Nanobody design against a Sphingomonadaceae polyketide cyclase

The target is a polyketide cyclase / dehydrase and lipid transport protein from Sphingomonadaceae.

Target sequence: MPAIKKHAQATINRSADDIWARIGNFADISWIPGTEPQNCTMNGNLRSVTKDAWSFNLVQRLTEHDDKRHTYSYDLPEPISFESIAGPGKIVHVLNGTLTVTPTGESQSHVTWDLEAEDFIAGGAFVEYQLALDTVKAELEG

Starting nanobody, numbered sequentially along the chain: QVQLQESGGGLVQAGGSLRLSCAASGNFFEYYELGWYRQAPGKEREFVAAIDEDGKTNYADSVKGRFTISRDNAKNTVYLQMNSLKPEDTAVYYCASFFFAYWGQGTQVTVSS

Predicted structure:
């Protein structure tokens, strides 16, 4: 399956530092809807995530993390079988992400979450990222 | 929040048909990849069928040619049309999304001889 790109974004009326304090820790996925702290564990730069619908762990590798530039990126250390949830032949070889916070004013920033993923999961992954950004926007601006 | 609710199960004779529905609440339904799964007593939950955001489908070998998954984005609903039902299709049927939804309560399908 060819990988496709998706782009989630939000403008948040907070400084980049304030936003990054909430979302800039790769090990802390509590800001992402539908996740719980017990569903995420770390082993070095590897993050293992579970969900109720999965019979497998999603292991992602932190590849870049720059707190001064407010960005981190991750990929897959190895392909992951999604066959138990998506059926025969559904192996994820590509699931790359980059989260970046860019200041656009003294109290306004643009947040992007760029995804490259297998076609058969890219839509759901996009929704997860976009809902997460919308949720953290509401949290921080409220 | 996305919530999924299964319906349409029941008792049916072997050779009969049923149509299951999975209604989703919330935004962005047209982007979800959704699947149907089933669990018979004493067995592990198994994959039945899936449909991605583009409408491409995937099926377990045991149901190919008998079951059809479809989606109606205007109604935020995924369907499973089950034809030529066999006693071995007896199970609780669940829907879920690949990334975002939890397992629902399920809907019972019972196929009698």
């Amino acid at each position: 399956m060819p990988a496709i790109k998706k782009h989630a974004q939000a403008t948040i009326n907070r400084s980049a530092d304030d936003i990054w304090a909430r979302i800039g820790n790769f090990a802390d996925i509590s800001w992402i809807p539908g996740t719980e702290p017990q569903n995420c564990t770390m082993n070095g730069n590897l993050r293992s995530v579970t969900k109720d619908a999965w019979s497998f762990n999603l292991v992602q590798r932190l590849t870049e993390h720059d707190d001064k530039r407010h960005t981190y990126s991750y990929d897959l250390p190895e392909p992951i079988s999604f066959e138990s949830i998506a059926g025969p032949g559904k192996i994820v070889h590509v699931l790359n992400g980059t989260l970046t916070v860019t200041p656009t004013g003294e109290s306004q920033s643009h947040v992007t979450w760029d995804l490259e993923a297998e076609d058969f999961i890219a839509g759901g992954a996009f929704v997860e990222y976009q809902l997460a950004l919308d949720t953290v926007k509401a949290e921080l601006e409220g | 929040q996305v919530q999924l609710q299964e319906s349409g199960g029941g008792l049916v004779q072997a050779g009969g048909s049923l149509r299951l529905s999975c209604a989703a609440s919330g935004n962005f339904f047209e982007y979800y990849e959704l699947g149907w799964y089933r669990q018979a007593p004493g067995k592990e939950r198994e994959f039945v069928a899936a449909i991605d955001e583009d409408g491409k489908t995937n099926y377990a070998d045991s149901v190919k040619g008998r079951f059809t998954i479809s989606r109606d984005n205007a109604k935020n609903t995924v369907y499973l049309q089950m034809n030529s039902l066999k006693p071995e299709d007896t199970a609780v049927y669940y829907c879920a999304s690949f990334f975002f939804a939890y397992w629902g309560q399920g809907t019972q399908v019972t196929v009698s001889s």

Every structure and binding effect here is computed rather than measured.

1. We begin with D52R, in the nanobody's CDR2, and predicted affinity decreases sharply. Asp52 only grazes target Phe120, whereas arginine forms a salt bridge with target Asp119. But the nanobody shifts: its Tyr31 loses a backbone hydrogen bond to target Gly124, and its Glu33 comes away from target Phe120 and Ile121. The new charge pair probably cannot repay that disruption, so the starting design remains our baseline.

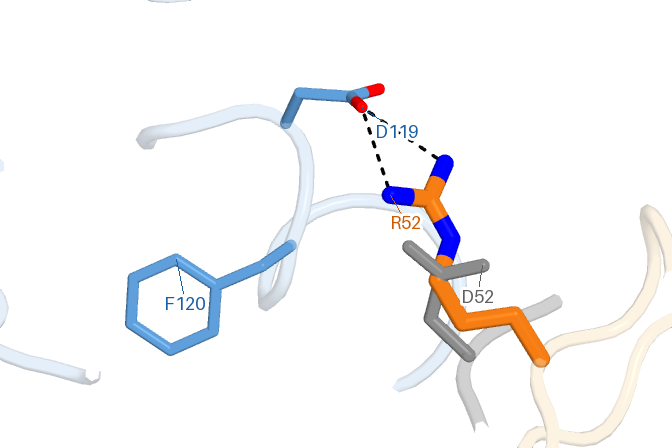
D52R is shown with the old side chain in gray, the new one in orange, and target Asp119 and Phe120 in blue. Only one of the repeated predictions is pictured each time, with dashes for its possible hydrogen bonds; only those that persist from model to model count as bonds in the text.

2. Next comes F99Y, in CDR3, which leaves predicted affinity about level. Both rings lie against target Ile121, Gly124 and Ala125, and the backbone hydrogen bond to target Lys51 persists. Tyrosine gives up target Trp54 and Phe82 for Leu58, Leu95 and Glu128. That looks like an even trade, and we keep Phe99.

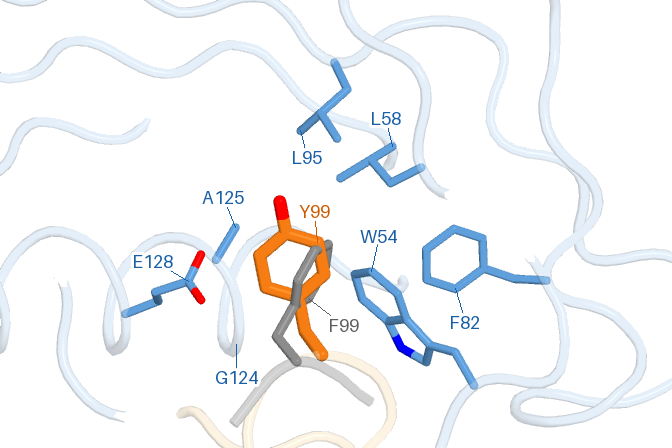
F99Y is drawn among target Trp54, Leu58, Phe82, Leu95 and Glu128.

3. Pairing F28Q in CDR1 with A96V in CDR3 is strongly disfavored by the calculation. In the baseline, Phe28 covers Val127 and Leu131 on a target helix, while Ala96 has no lasting contact with the target. The variant cannot be placed reliably, so we have no new contacts to read. Polar glutamine may suit that hydrophobic patch poorly, or valine may disturb the loop's base. Neither swap is kept.

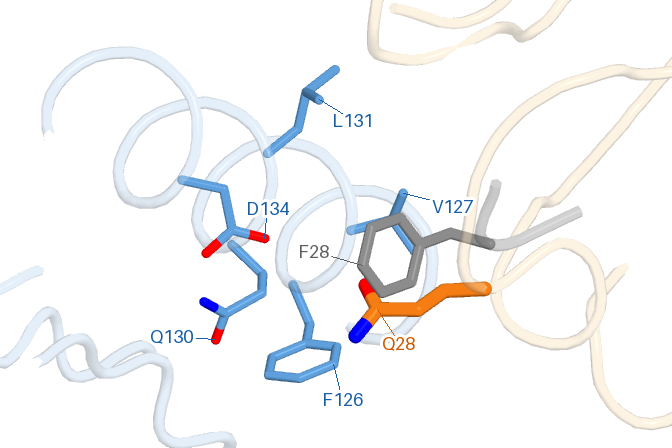
F28Q appears with target Phe126, Val127, Gln130 and Leu131.

4. The CDR1 swap Y31A is computed to be unfavorable. Tyr31 rests against target Gly123, Phe126 and Val127, and its backbone hydrogen bonds to that of target Gly124. Alanine merely skims this helix and lacks the bond. Either loss could explain the result, and tyrosine stays.

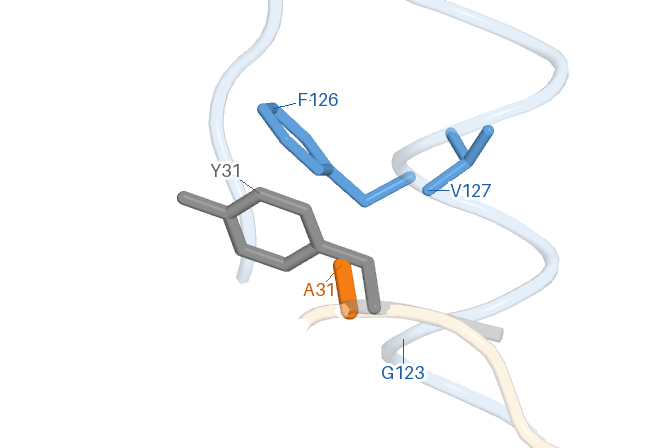
Y31A is seen beside target Gly123, Phe126 and Val127.

5. With F99M, predicted affinity decreases. Methionine preserves the backbone bond to target Lys51, but retains only Gly124 from the target surface that phenylalanine covers, letting go of Trp54, Phe82, Ile121 and Ala125. A slender, flexible chain seems to fill this largely hydrophobic pocket less well than a ring. The baseline stands.

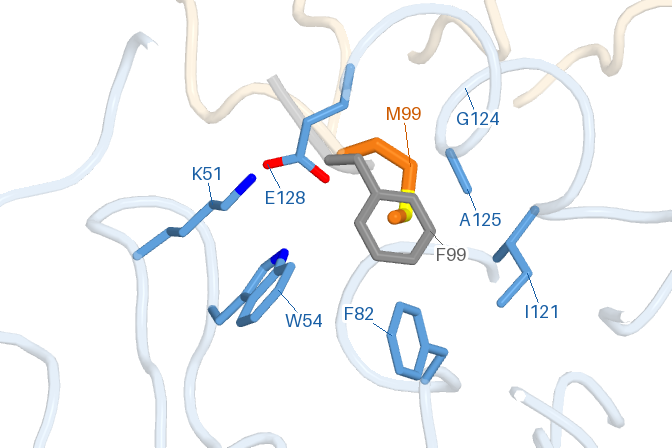
F99M is shown amid target Trp54, Phe82, Ile121, Gly124 and Ala125.

6. At the same position, F99W is favored by the calculation. Tryptophan loses target Phe82 but keeps phenylalanine's other contacts, reaches target Leu58 and Glu128, and adds a hydrogen bond to the backbone of target Ile121. Tyrosine also reaches Leu58 and Glu128 without benefit, so the gain plausibly comes from the larger indole ring and its NH donor. Trp99 joins the baseline.

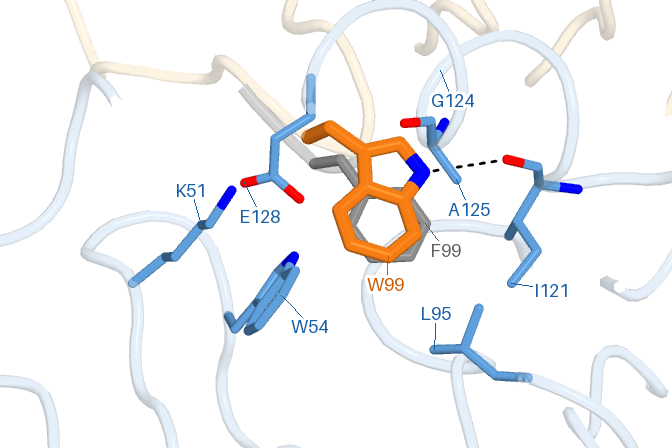
F99W is drawn with target Lys51, Trp54, Ile121 and Glu128.

7. Now take F28I with Y102F, a variant far inferior by the score. Where Phe28 covers target Val127 and Leu131, isoleucine hardly reaches Val127. Nearby, the nanobody's Tyr31 loses target Gly123, Phe126 and its bond to Gly124. In CDR3, Tyr102 only brushes target Gly34 and Asp52, and phenylalanine makes no consistent contact. The contact losses point toward CDR1, although the swaps are not tested separately. We drop both.

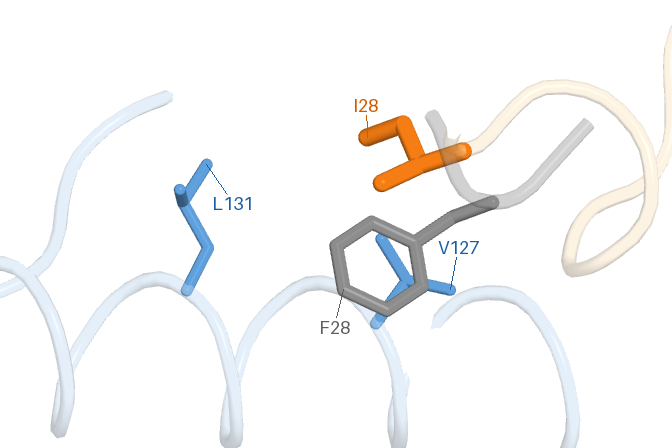
F28I appears next to target Val127 and Leu131.

8. Combining Y32L in CDR1 with F100P in CDR3 is computed to be roughly neutral. Leucine meets target Val127 as tyrosine does. Proline retains phenylalanine's contacts with target Val127 and Glu128 and adds Gly124, while the nanobody's Trp99 loses its backbone bond to target Lys51. Smaller nonpolar residues may suffice here, or gains and losses may cancel. The baseline is unchanged.

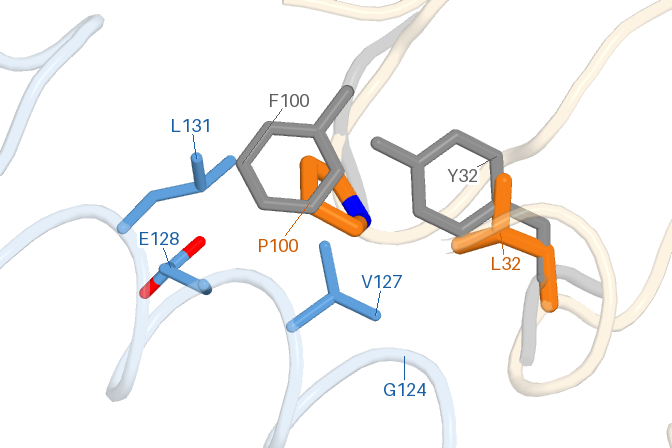
Y32L and F100P are shown with target Gly124, Val127, Glu128 and Leu131.

9. When F28Y comes with E53S, predicted affinity increases. Tyr28 keeps an aromatic ring on target Val127 and Leu131. In CDR2, serine gives up Glu53's salt bridge to target Lys6 and finds no steady partner. These contacts do not explain the gain, and we cannot credit either swap alone. Both enter the baseline alongside Trp99.

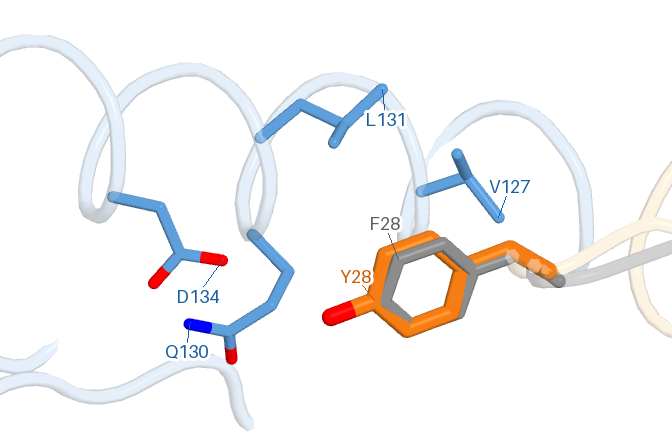
F28Y is seen with target Val127, Gln130, Leu131 and Asp134.

10. The CDR3 pair F98K and W99F is heavily disfavored by the calculation. Phe98 sits against target Ile85 and Ala86 and makes a backbone hydrogen bond to target Trp54; lysine exchanges all this for a bond to the backbone of target Phe120. Phe99 loses Trp99's bond to target Ile121 and much of its packing, and the nanobody's Ala101 and Trp103 lose bonds to target Ala53 and Asp52, respectively. Burying a charge probably compounds the cost of the smaller ring. Neither swap is carried forward.

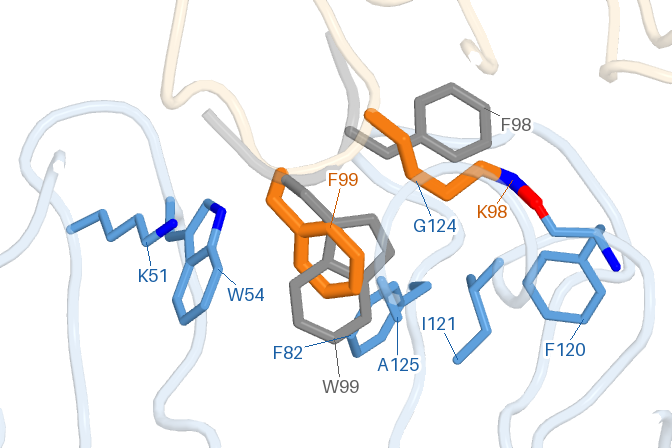
F98K and W99F are drawn among target Lys51, Trp54, Phe82, Phe120 and Ile121.

11. Back in CDR1, Y31S makes little difference to predicted affinity. Serine gives up target Phe126 and Val127, yet keeps Gly123 and the backbone bond to Gly124. Compare alanine, which loses that bond and is disfavored on an earlier baseline. The backbone's position may therefore matter more than the ring. We continue with Tyr31.

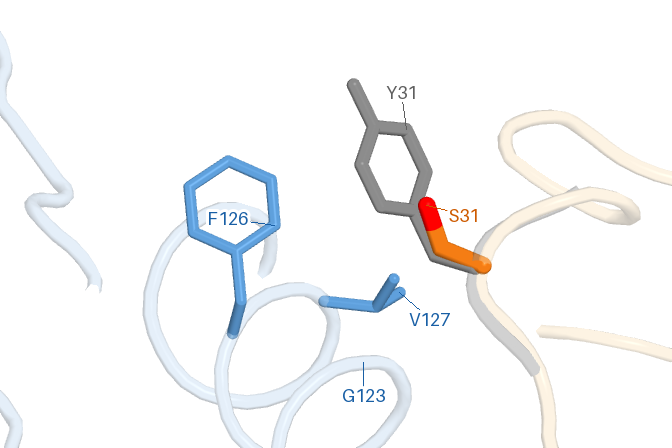
Y31S appears beside target Gly123, Phe126 and Val127.

12. The swap Y31I is inferior by the score. Isoleucine holds target Phe126 and Val127 but loses Gly123 and the Gly124 bond, the reverse of serine. The nanobody's Tyr28 also leaves target Leu131, and its Trp99 switches a hydrogen bond from target Ile121 to Glu128. Branching close to the backbone may push the loop out of place. Tyr31 remains.

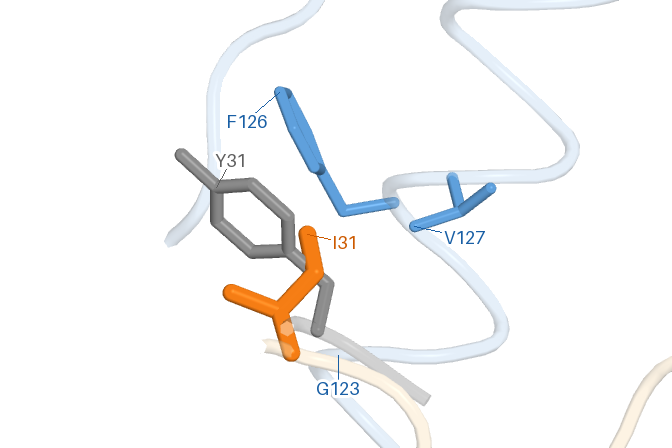
Y31I is shown against target Gly123, Phe126 and Val127.

13. Together, Y32G and Y59F are computed to be highly unfavorable. Glycine replaces Tyr32's packing against target Val127 with only glancing contacts, while CDR2 position 59 scarcely meets target Pro88 with either ring. The hydrogen bonds from Tyr31 to target Gly124 and from Trp99 to target Ile121 disappear. Glycine may loosen CDR1, though we cannot exclude a role for Y59F. Both swaps are set aside.

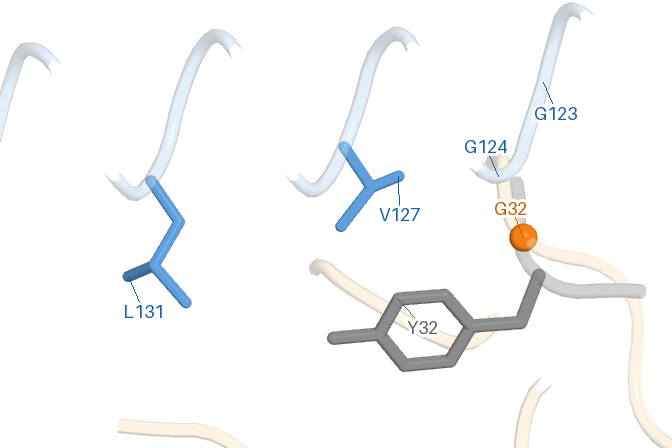
Y32G is drawn with target Gly123, Gly124, Val127 and Leu131.

14. With E33D, in CDR1, predicted affinity decreases. Glu33 lies along target Phe120, Ile121 and Gly123 and hydrogen bonds to the backbone of Gly123 and Gly124, at the start of a helix, where exposed NH groups suit a carboxylate. Aspartate has the same charge but apparently too little reach, keeping only target Phe120. The nanobody's Tyr31 also loses its bond to target Gly124, and Trp99 trades its bond to target Ile121 for one to Glu128. We retain glutamate.

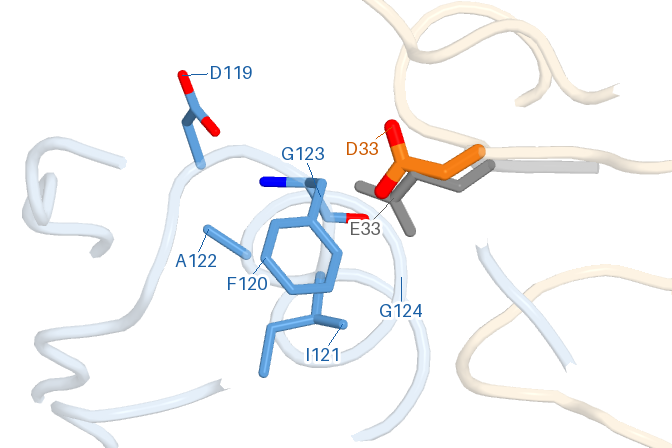
E33D is seen with target Phe120, Ile121, Gly123 and Gly124.

15. The combination of Y31W and E33D is disfavored by the calculation. Trp31 touches target Lys6, Gly123 and Val127, but lacks tyrosine's Phe126 contact and Gly124 bond. Asp33 again holds only target Phe120, and Trp99 again bonds to target Glu128 instead of Ile121. The larger ring does not appear to compensate for the shorter acid, and the baseline holds.

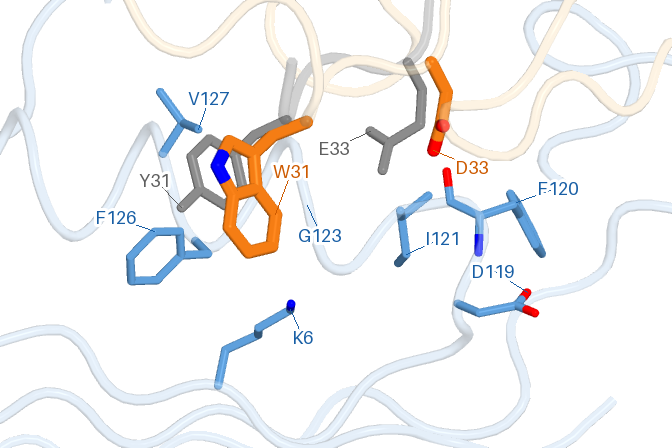
Y31W and E33D appear with target Lys6, Phe120, Gly123, Phe126 and Val127.

The best design overall carries F28Y, E53S and F99W. Its predicted affinity exceeds that of the start, and its interface is modelled with confidence.

Final sequence: QVQLQESGGGLVQAGGSLRLSCAASGNYFEYYELGWYRQAPGKEREFVAAIDSDGKTNYADSVKGRFTISRDNAKNTVYLQMNSLKPEDTAVYYCASFWFAYWGQGTQVTVSS

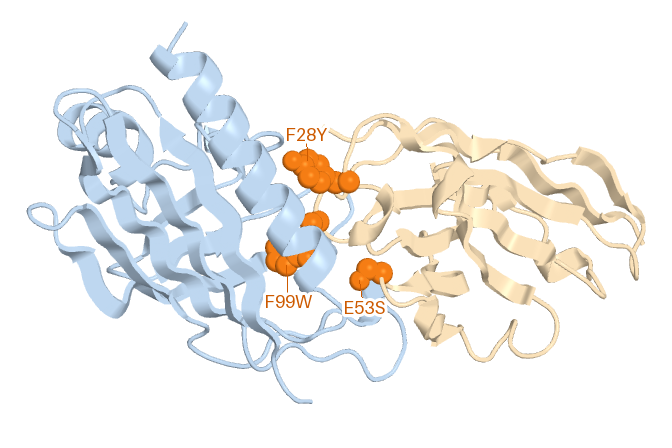
The whole final complex shows the target in pale blue, the nanobody in pale orange, and the side chains changed from the start as orange spheres.

So what does this target want from a binder? The predictions favor a large aromatic at nanobody position 99, with tryptophan the best of those tried, filling the pocket lined by target Trp54, Leu58 and Leu95 and bonding to the Ile121 backbone. Along the adjacent target helix, they favor glutamate at nanobody position 33 and a residue at 31, tyrosine or serine, that preserves the backbone bond to target Gly124. Paired swaps suggest, less firmly, an aromatic at 28, nonpolar contact at 32 and 100, and phenylalanine at 98, with no need for a salt bridge at 53. The nanobody's Tyr37, Phe47 and Asn58 hold the target from Ile85 to Pro88, its Lys56 pairs with target Asp119, and its Ala101 and Trp103 grip the loop around target Ala53, though these positions go untested.

The predictions argue against shortening the acid at 33, against methionine at 99, and against alanine or isoleucine at 31. Glycine at 32 and lysine at 98 are suspect too. And a new salt bridge, like that from Arg52, looks like a poor bargain if it pulls CDR1 away from the target helix.